# Substitutions in a minibinder against a DUF3127 protein

The target, a DUF3127 domain-containing protein from the Bacteroidota/Chlorobiota group: MANAFDITGTIQAIMDTTQVTDTFKKREFVLEIADGNYPQSIKFQVTQDRTALLDNYKLGNQVKVTFNLKGRQFQRKDGTVDYWLNLECWRIESVQAGGPDTGTTDYSQIQPAVAGNISDDLEDLPF

The starting binder, an 87-residue helical miniprotein: SRRAREARPRVAYALYQTGDPEVLRRAERVMSPVAVFYALVDYLLIAAYMGPEEFRREARRMLREFMRENRGNREVRRAYRRVFLGQ

Computed backbone of the complex, before any changes:
């Protein structure tokens, strides 16, 4: 999986779904991730129909999130180069505390190969 | 149709995620000029709401260039007036 990653953490915040345009919506959430002595609060984004994934969770839930690293280079006004980063989540699963690993190898959840969170029914688009 | 409605946000979000003019060129080959116009407006809105200021500036530049290249297209000009001039 070249551009698909997962990480486990505790849901720290769930923002409301925002309808950004007539046809595009997004939702953000924050995962607290253990990192030695310095826990990290990492913001993730879901878009479109995946905004509903968060409806099944609340603050304090332990989850495994699967996401793509999205990023691009751009040039600032002063001519210097900068980089943008977005963690685009496309799967959220509960993590059962102290539970067995019975669900950890469920291959029925097939990861998209390259595009990540883009639906296969849009494959006829040029991009 | 469902595919036509989904193409606009996909193009807009792809422009936002990449800034790649090739996304725009590909969209121009398979979408009407009016549909491309609305995808560019959506890119502008997405960039303005959630992106760095530089993305909004890029979206405005792409839109200006698109309008220049399509100045002979009456439907595109009408759409522009509707969105930006309240007509």
């Amino acid at each position: 999986m070249a551009n698909a990653f997962d990480i486990t953490g505790t849901i720290q915040a769930i923002m409301d779904t925002t309808q950004v345009t007539d046809t595009f919506k997004k939702r953000e959430f924050v995962l607290e991730i253990a990192d030695g002595n310095y826990p990290q609060s990492i913001k993730f984004q879901v878009t479109q129909d995946r905004t509903a994934l968060l409806d099944n969770y609340k603050l304090g839930n332990q989850v495994k999130v699967t996401f793509n690293l999205k990023g691009r280079q751009f040039q600032r006004k002063d001519g210097t180069v900068d980089y943008w980063l977005n963690l685009e989540c496309w799967r959220i699963e509960s993590v059962q505390a102290g539970g067995p690993d019975t669900g950890t190898t469920d291959y029925s959840q097939i990861q998209p190969a390259v595009a990540g969170n883009i639906s296969d029914d849009l494959e006829d688009l040029p991009f | 149709s469902r595919r036509a409605r989904e193409a606009r946000p996909r193009v807009a979000y792809a422009l936002y995620q990449t800034g790649d003019p090739e996304v725009l060129r590909r969209a121009e080959r398979v979408m009407s000029p009016v549909a491309v116009f609305y995808a560019l407006v959506d890119y502008l809105l997405i960039a303005a709401y959630m992106g760095p200021e530089e993305f909004r500036r890029e979206a405005r530049r792409m839109l200006r260039e698109f309008m220049r290249e399509n100045r002979g297209n009456r439907e595109v000009r009408r759409a522009y007036r509707r969105v930006f001039l309240g007509q």

The site lies mainly on the target's strands, where aromatic Phe24, Phe74 and Trp84 mix with polar Gln45 and Asn86 and charged Lys70, Arg72 and Glu88. It extends to Thr23 in a loop and to the C-terminal tail around Leu122.

All structures and binding effects here are computed, and none is measured. Each design is built from, and compared with, the best so far, called the incumbent.

## 1. Y43V

Binder Tyr43, in helix 3, only grazes target Arg72. What happens with a smaller valine?

Result: Predicted binding is about the same, and the incumbent stays. Val43 makes no lasting contact, and a backbone hydrogen bond to Arg72 passes from binder Leu15 to binder Thr18. The ring seems to contribute little.

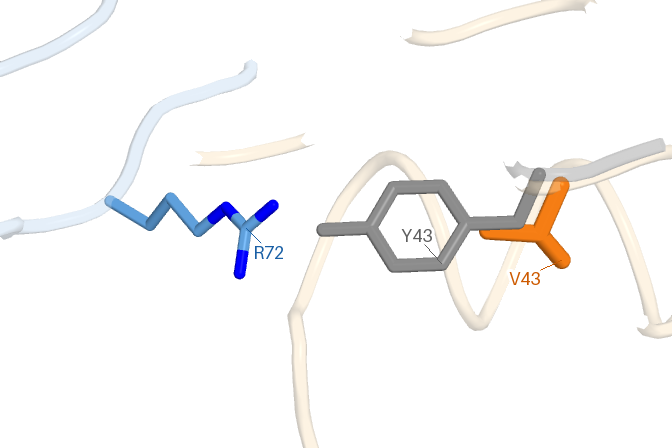
Y43V beside Arg72, with the old side chain gray, the new one orange and target residues blue. Dashes in these pictures mark polar contacts in a single prediction; some don't hold up in repeat predictions, and the text doesn't count them.

## 2. Q17E

Binder Gln17, in helix 1, rests against target Lys70 and hydrogen-bonds to target Glu88. How does a negative charge fare between them?

Result: Predicted binding is stronger, and Q17E is carried forward. Glu17 forms a salt bridge with Lys70, which probably outweighs repulsion from Glu88. Binder Val30 also reaches target Phe127, and binder Thr18 takes over Leu15's bond to Arg72.

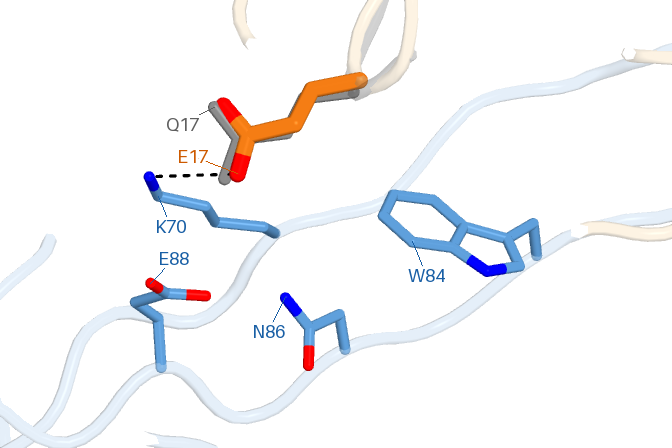
Q17E with target Lys70, Trp84, Asn86 and Glu88.

## 3. E6F

Binder Glu6, in helix 1, has no persistent contact with the target. What does an aromatic ring do here?

Result: The design has weaker predicted binding and is dropped. Phe6 finds no partner either, and binder Val30 loses target Phe127. Exposing a hydrophobic ring without burying it may be the cost.

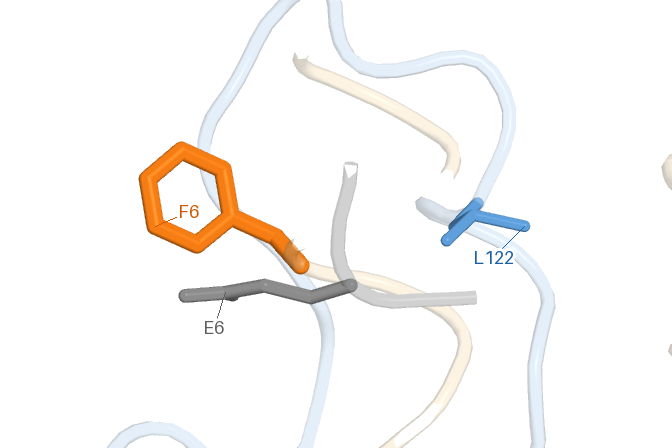
E6F with target Leu122.

## 4. Y13L and D42L

Binder Tyr13, in helix 1, lies against target Phe24, Thr47 and Glu88 and hydrogen-bonds to Gln45, Asn86 and Glu88. Binder Asp42, in helix 3, touches target Thr21. What if both become leucine?

Result: Predicted binding is far weaker, so the incumbent stands. The binder cannot be placed reliably, leaving its contacts unknown. Leucine cannot make tyrosine's side-chain hydrogen bonds, a plausible cause, though D42L may also contribute.

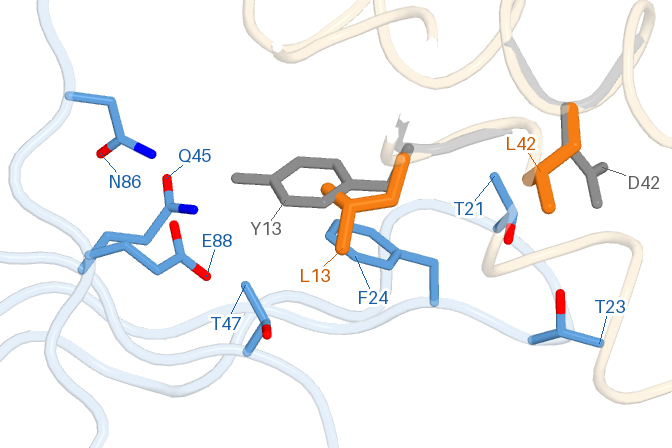
Y13L and D42L laid onto the earlier design's pose, with target residues including Thr21, Phe24, Gln45, Asn86 and Glu88.

## 5. P9A and L44R

Binder Pro9, in helix 1, touches target Thr23, while Leu44, in helix 3, has no regular partner on the target. How do alanine and arginine compare?

Result: The pair gives stronger predicted binding and joins Q17E in the incumbent. Ala9 keeps Thr23, and Arg44 stays off the target. The binder resettles: its Arg5 reaches Thr23, Leu15 regains the Arg72 bond from Thr18, and Val30 leaves Phe127. Alanine may suit the helix better than proline, but neither substitution can be credited alone.

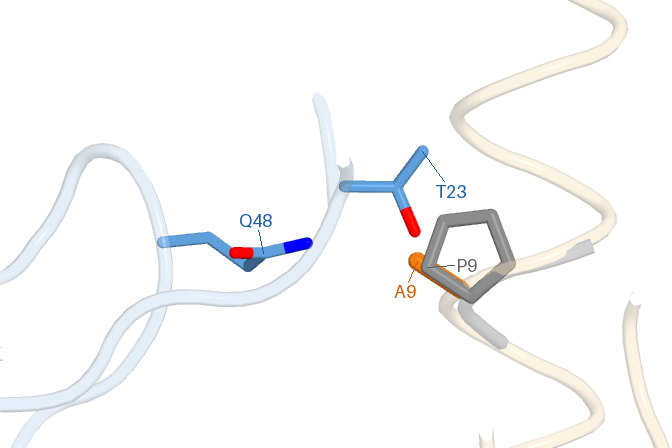
P9A with target Thr23 and Gln48.

## 6. F55Q

Binder Phe55, in helix 4, nestles against target Arg72, Phe74 and Trp84. What follows from making it glutamine?

Result: Far weaker predicted binding rules this design out, and no dependable arrangement of the complex emerges. A polar amide is probably a poor replacement for a ring lying against aromatic side chains and an arginine.

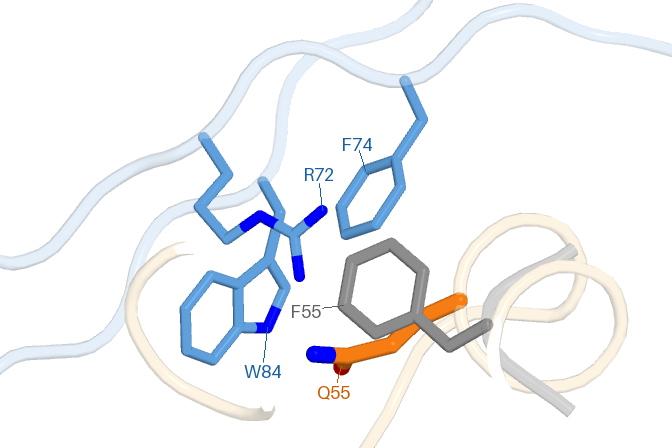
F55Q with target Arg72, Phe74 and Trp84.

## 7. R8A

Binder Arg8, in helix 1, just brushes target Thr23. What does trimming it to alanine do?

Result: Predicted binding becomes much weaker, and Arg8 is retained. Ala8 makes no sustained contact and the binder moves. So faint a lost contact does not explain so large an effect.

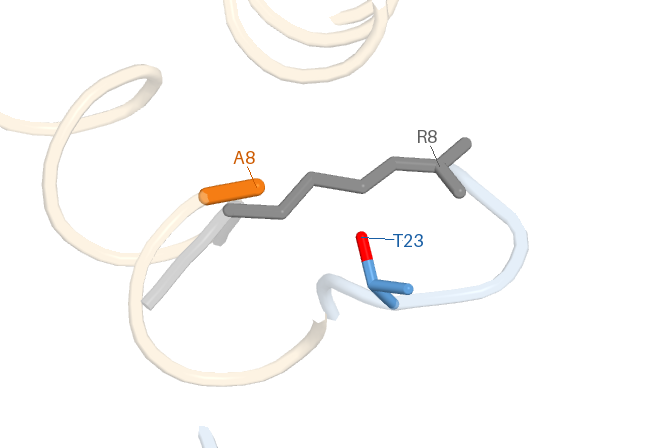
R8A with target Thr23.

## 8. L15E

Binder Leu15, in helix 1, makes a backbone hydrogen bond to target Arg72. How does glutamate perform there?

Result: The incumbent holds, because predicted binding is weaker. Glu15 keeps the backbone bond but adds no salt bridge, and the binder sits differently. Leucine's particular shape may help support the binder's own helices.

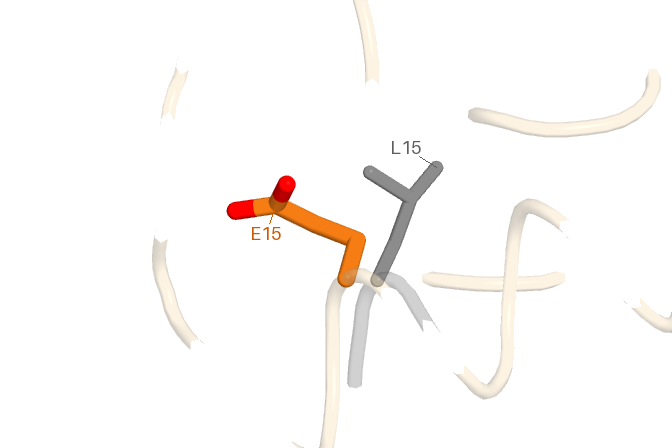
L15E, with no target residue close enough to be drawn.

## 9. E54R

Binder Glu54, in helix 4, lies along target Phe74 and Arg76. What is the effect of reversing its charge?

Result: Predicted binding is far weaker, with no trustworthy placement of the binder, and Glu54 stays. Arginine would bring positive charge near target Arg76 and Lys77, so repulsion is a reasonable inference.

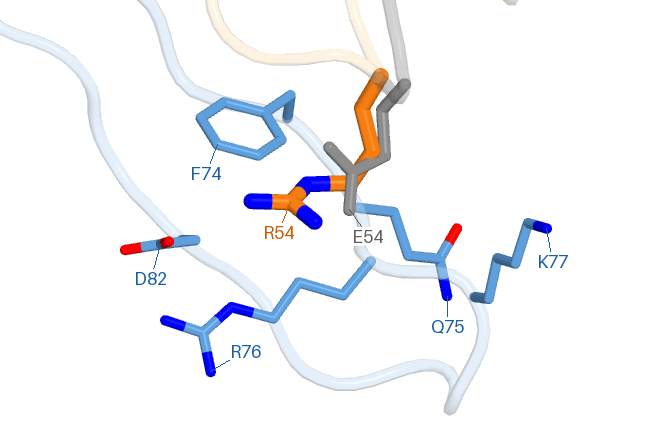
E54R with target Phe74, Gln75, Arg76, Lys77 and Asp82.

## 10. I46F

Binder Ile46, in helix 3, contacts target Phe24. How does the larger phenylalanine fare?

Result: This design is set aside with much weaker predicted binding. Phe46 touches target Val20 and Thr21 as well as Phe24, but the binder is displaced. Its Tyr43 hydrogen-bonds to Arg72 and its Arg8 pairs with target Asp22, while its Asp42 comes near that same negative charge. The ring probably crowds the fit despite the added contacts.

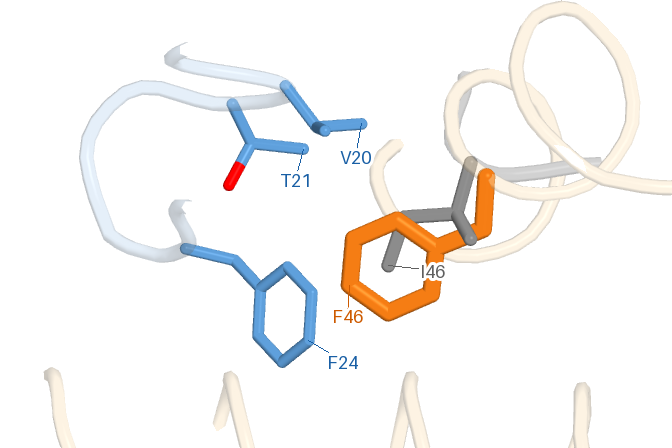
I46F with target Val20, Thr21 and Phe24.

## 11. A9L and Y13W

Binder Ala9 touches target Thr23, and Tyr13 holds its hydrogen bonds to target Gln45, Asn86 and Glu88 beside Phe24 and Thr47. What happens when both grow?

Result: Predicted binding is far weaker, and neither substitution is kept. The modelled complex is too uncertain to read contacts from. Tryptophan, like leucine, lacks tyrosine's hydroxyl, and Leu9 may be too bulky, but the two effects cannot be separated.

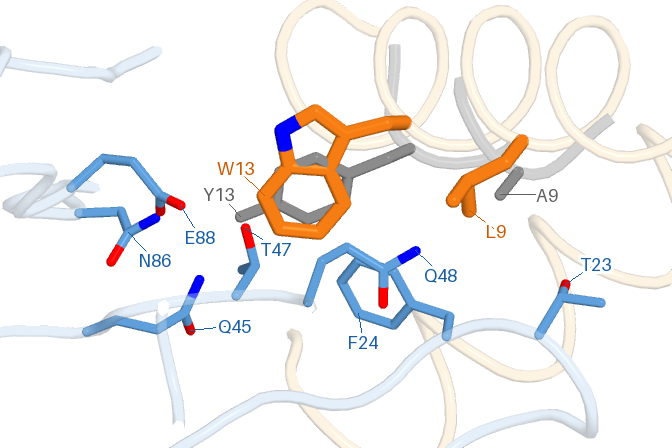
Y13W and A9L with target residues including Thr23, Phe24, Gln45, Asn86 and Glu88.

## 12. R5L and F55M

Binder Arg5, in helix 1, meets target Thr23, and Phe55 sits against target Arg72, Phe74 and Trp84. How do leucine and methionine compare?

Result: Weaker predicted binding leaves the incumbent in place. Leu5 keeps Thr23, while Met55 keeps the aromatic partners but loses Arg72. The binder repositions, gaining hydrogen bonds from Tyr16 to target Asn86 and Tyr43 to Arg72, but losing those from Tyr13 to Gln45 and Asp42 to Thr23. Methionine may only partly replace the ring, although R5L could share the responsibility.

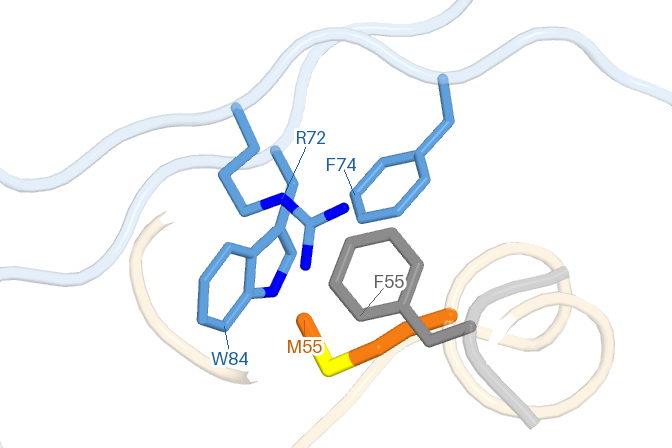
F55M with target Arg72, Phe74 and Trp84.

## 13. A9V and L15I

Binder Ala9 contacts target Thr23, and Leu15 has its backbone bond to target Arg72. What do two beta-branched side chains do in helix 1?

Result: They make predicted binding much weaker and are discarded. Val9 touches target Phe24 as well as Thr23, and Ile15 keeps the backbone bond. As the binder moves, its Met50 gains target Val20 and its Asp42 loses target Thr21. Branching near the backbone may strain the helix at either position.

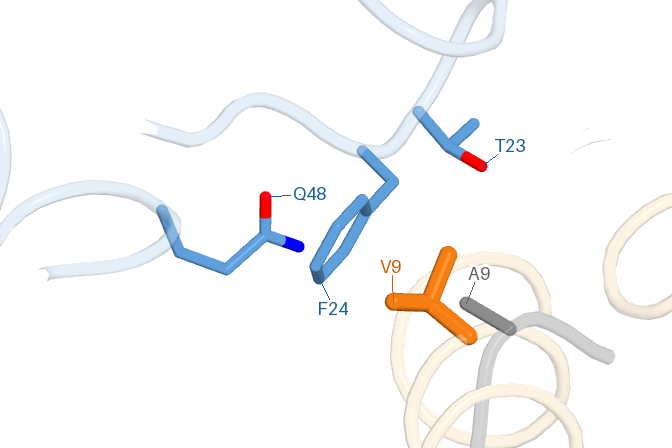
A9V with target Thr23, Phe24 and Gln48.

## 14. M50A

Binder Met50, in helix 3, reaches target Phe24 and Lys26. What comes of shortening it?

Result: Predicted binding is far weaker, so methionine remains. Ala50 touches Lys26 but not Phe24, and the repositioned binder loses Asp42's hydrogen bond to target Thr23. The long nonpolar side chain probably fills space beside Phe24 that alanine leaves empty.

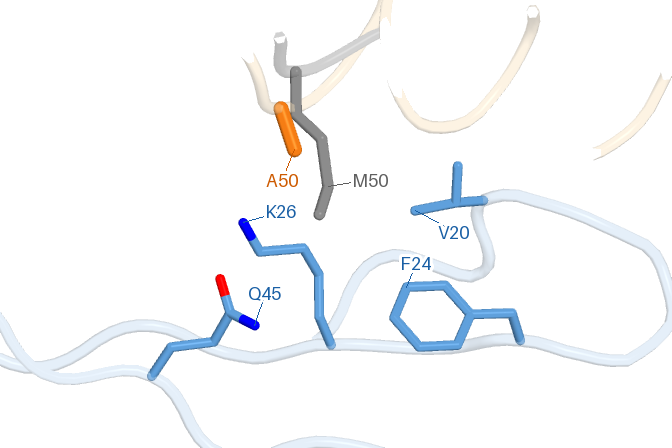
M50A with target Val20, Phe24, Lys26 and Gln45.

## 15. R26A

Binder Arg26, in helix 2, hydrogen-bonded to the backbone of target Pro126 at the start but has no stable contact in the incumbent. How does alanine fare?

Result: Predicted binding is stronger, and R26A enters the incumbent. Ala26 only skims target Ile118 and Ser119. However, the complex rearranges so that binder Val11 and Val30 both meet target Leu122, and binder Thr18 again replaces Leu15 at Arg72. A small side chain may give the tail room to settle against the valines.

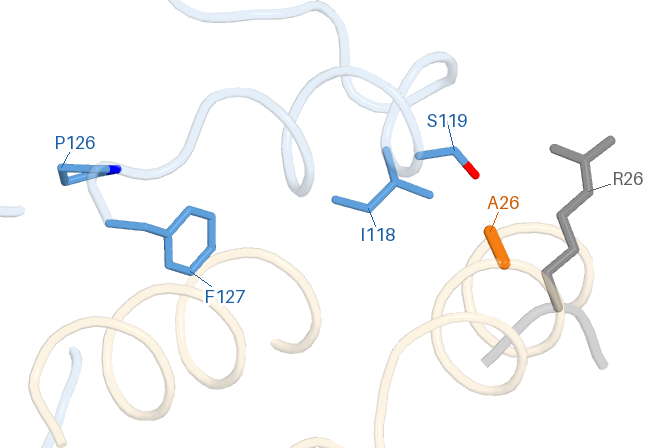
R26A with target Ile118, Ser119, Pro126 and Phe127.

## 16. E6F and R57Q

Binder Glu6 now lightly touches target Leu125, and Arg57, in helix 4, grazes target Lys77. What do phenylalanine and glutamine do in this setting?

Result: With weaker predicted binding, the pair is not adopted. Neither new residue holds a contact, and binder Val11 loses target Leu122. This agrees with E6F alone in design 3, leaving the effect of R57Q unknown.

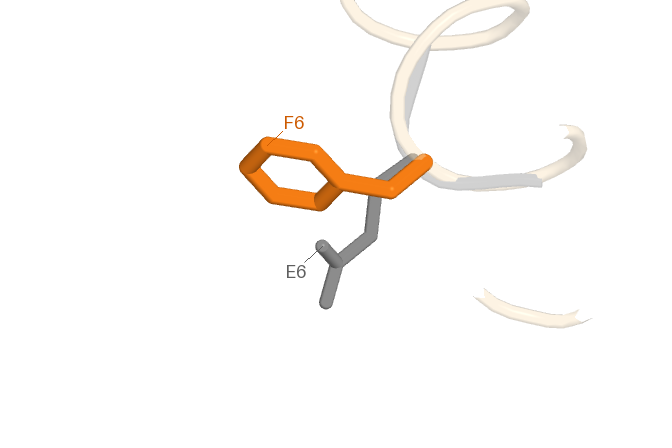
E6F with the old binder laid onto the new pose and no target residue close enough to be drawn.

## 17. A26Y

Binder Ala26 sits at the fringe of target Ile118 and Ser119. What happens with tyrosine there?

Result: Predicted binding is weaker, and alanine stays. Tyr26 hydrogen-bonds to the backbone of target Asp124 and Leu125 and lies against both and Pro126. Yet binder Val11 and Val30 lose Leu122. Like arginine, bulky tyrosine seems to keep the tail from a more favorable nonpolar fit.

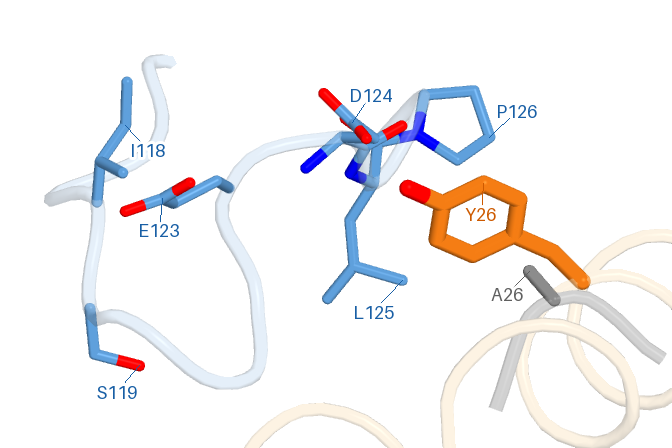
A26Y with target residues including Ile118, Ser119, Asp124, Leu125 and Pro126.

## 18. E17L

Binder Glu17 forms a salt bridge with target Lys70 while sitting near target Glu88. How does an uncharged leucine compare?

Result: Much weaker predicted binding keeps Glu17 in place. Leu17 touches Lys70 and target Trp84, but the salt bridge is gone, as is binder Tyr13's hydrogen bond to target Asn86. Binder Leu15 regains Arg72 and Ile46 reaches target Val20, evidently without compensating. Together with design 2, this suggests that pairing with Lys70 matters more than avoiding Glu88.

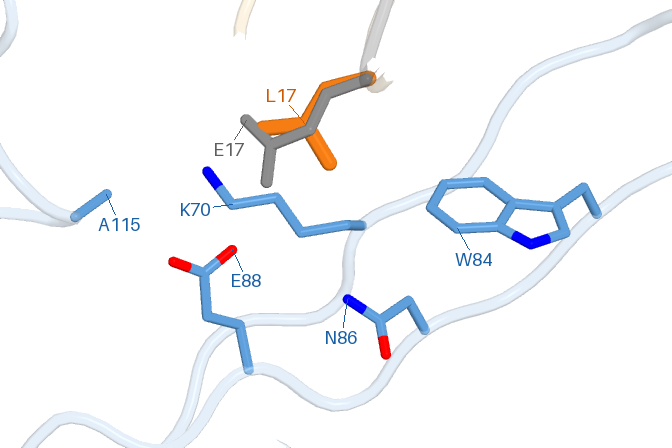
E17L with target Lys70, Trp84, Asn86, Glu88 and Ala115.

## What this target wants from a binder

Design 15 is the best overall, carrying P9A, Q17E, R26A and L44R. Its modelled interface is confident, and its predicted binding is far stronger than the starting design's.

Final sequence: SRRAREARARVAYALYETGDPEVLRAAERVMSPVAVFYALVDYRLIAAYMGPEEFRREARRMLREFMRENRGNREVRRAYRRVFLGQ

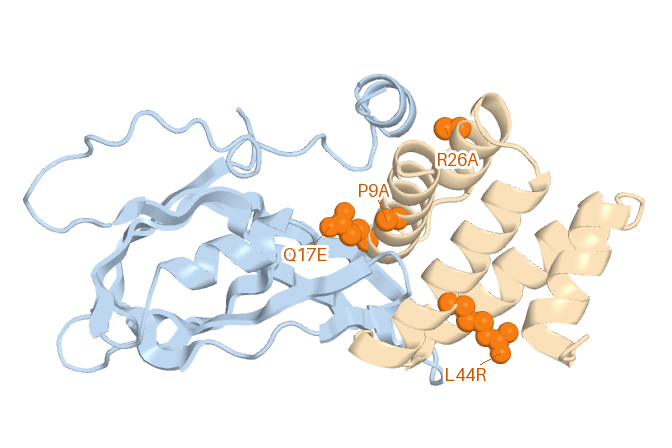
The final complex, with the target pale blue, the binder pale orange and side chains that differ from the start as orange spheres.

The predictions favor a ring at binder position 55 against target Arg72, Phe74 and Trp84, and acidic residues at 17 and 54, near target Lys70 and Arg76. Beside target Phe24, they favor a compact isoleucine at 46 and a long methionine at 50. Binder Tyr13 appears central through its hydrogen bonds to target Gln45, Asn86 and Glu88, although it was never changed alone.

At the edges, the predictions favor a small residue at binder position 26, letting Val11 and Val30 meet target Leu122. They also support keeping binder Arg8 and Leu15 and, less certainly, alanine at 9.

They disfavor a positive charge at binder position 54, leucine at 17, glutamine at 55, and aromatic bulk at 6, 26 or 46. Extra contacts can accompany weaker predicted binding, especially when the rest of the interface moves to accommodate them.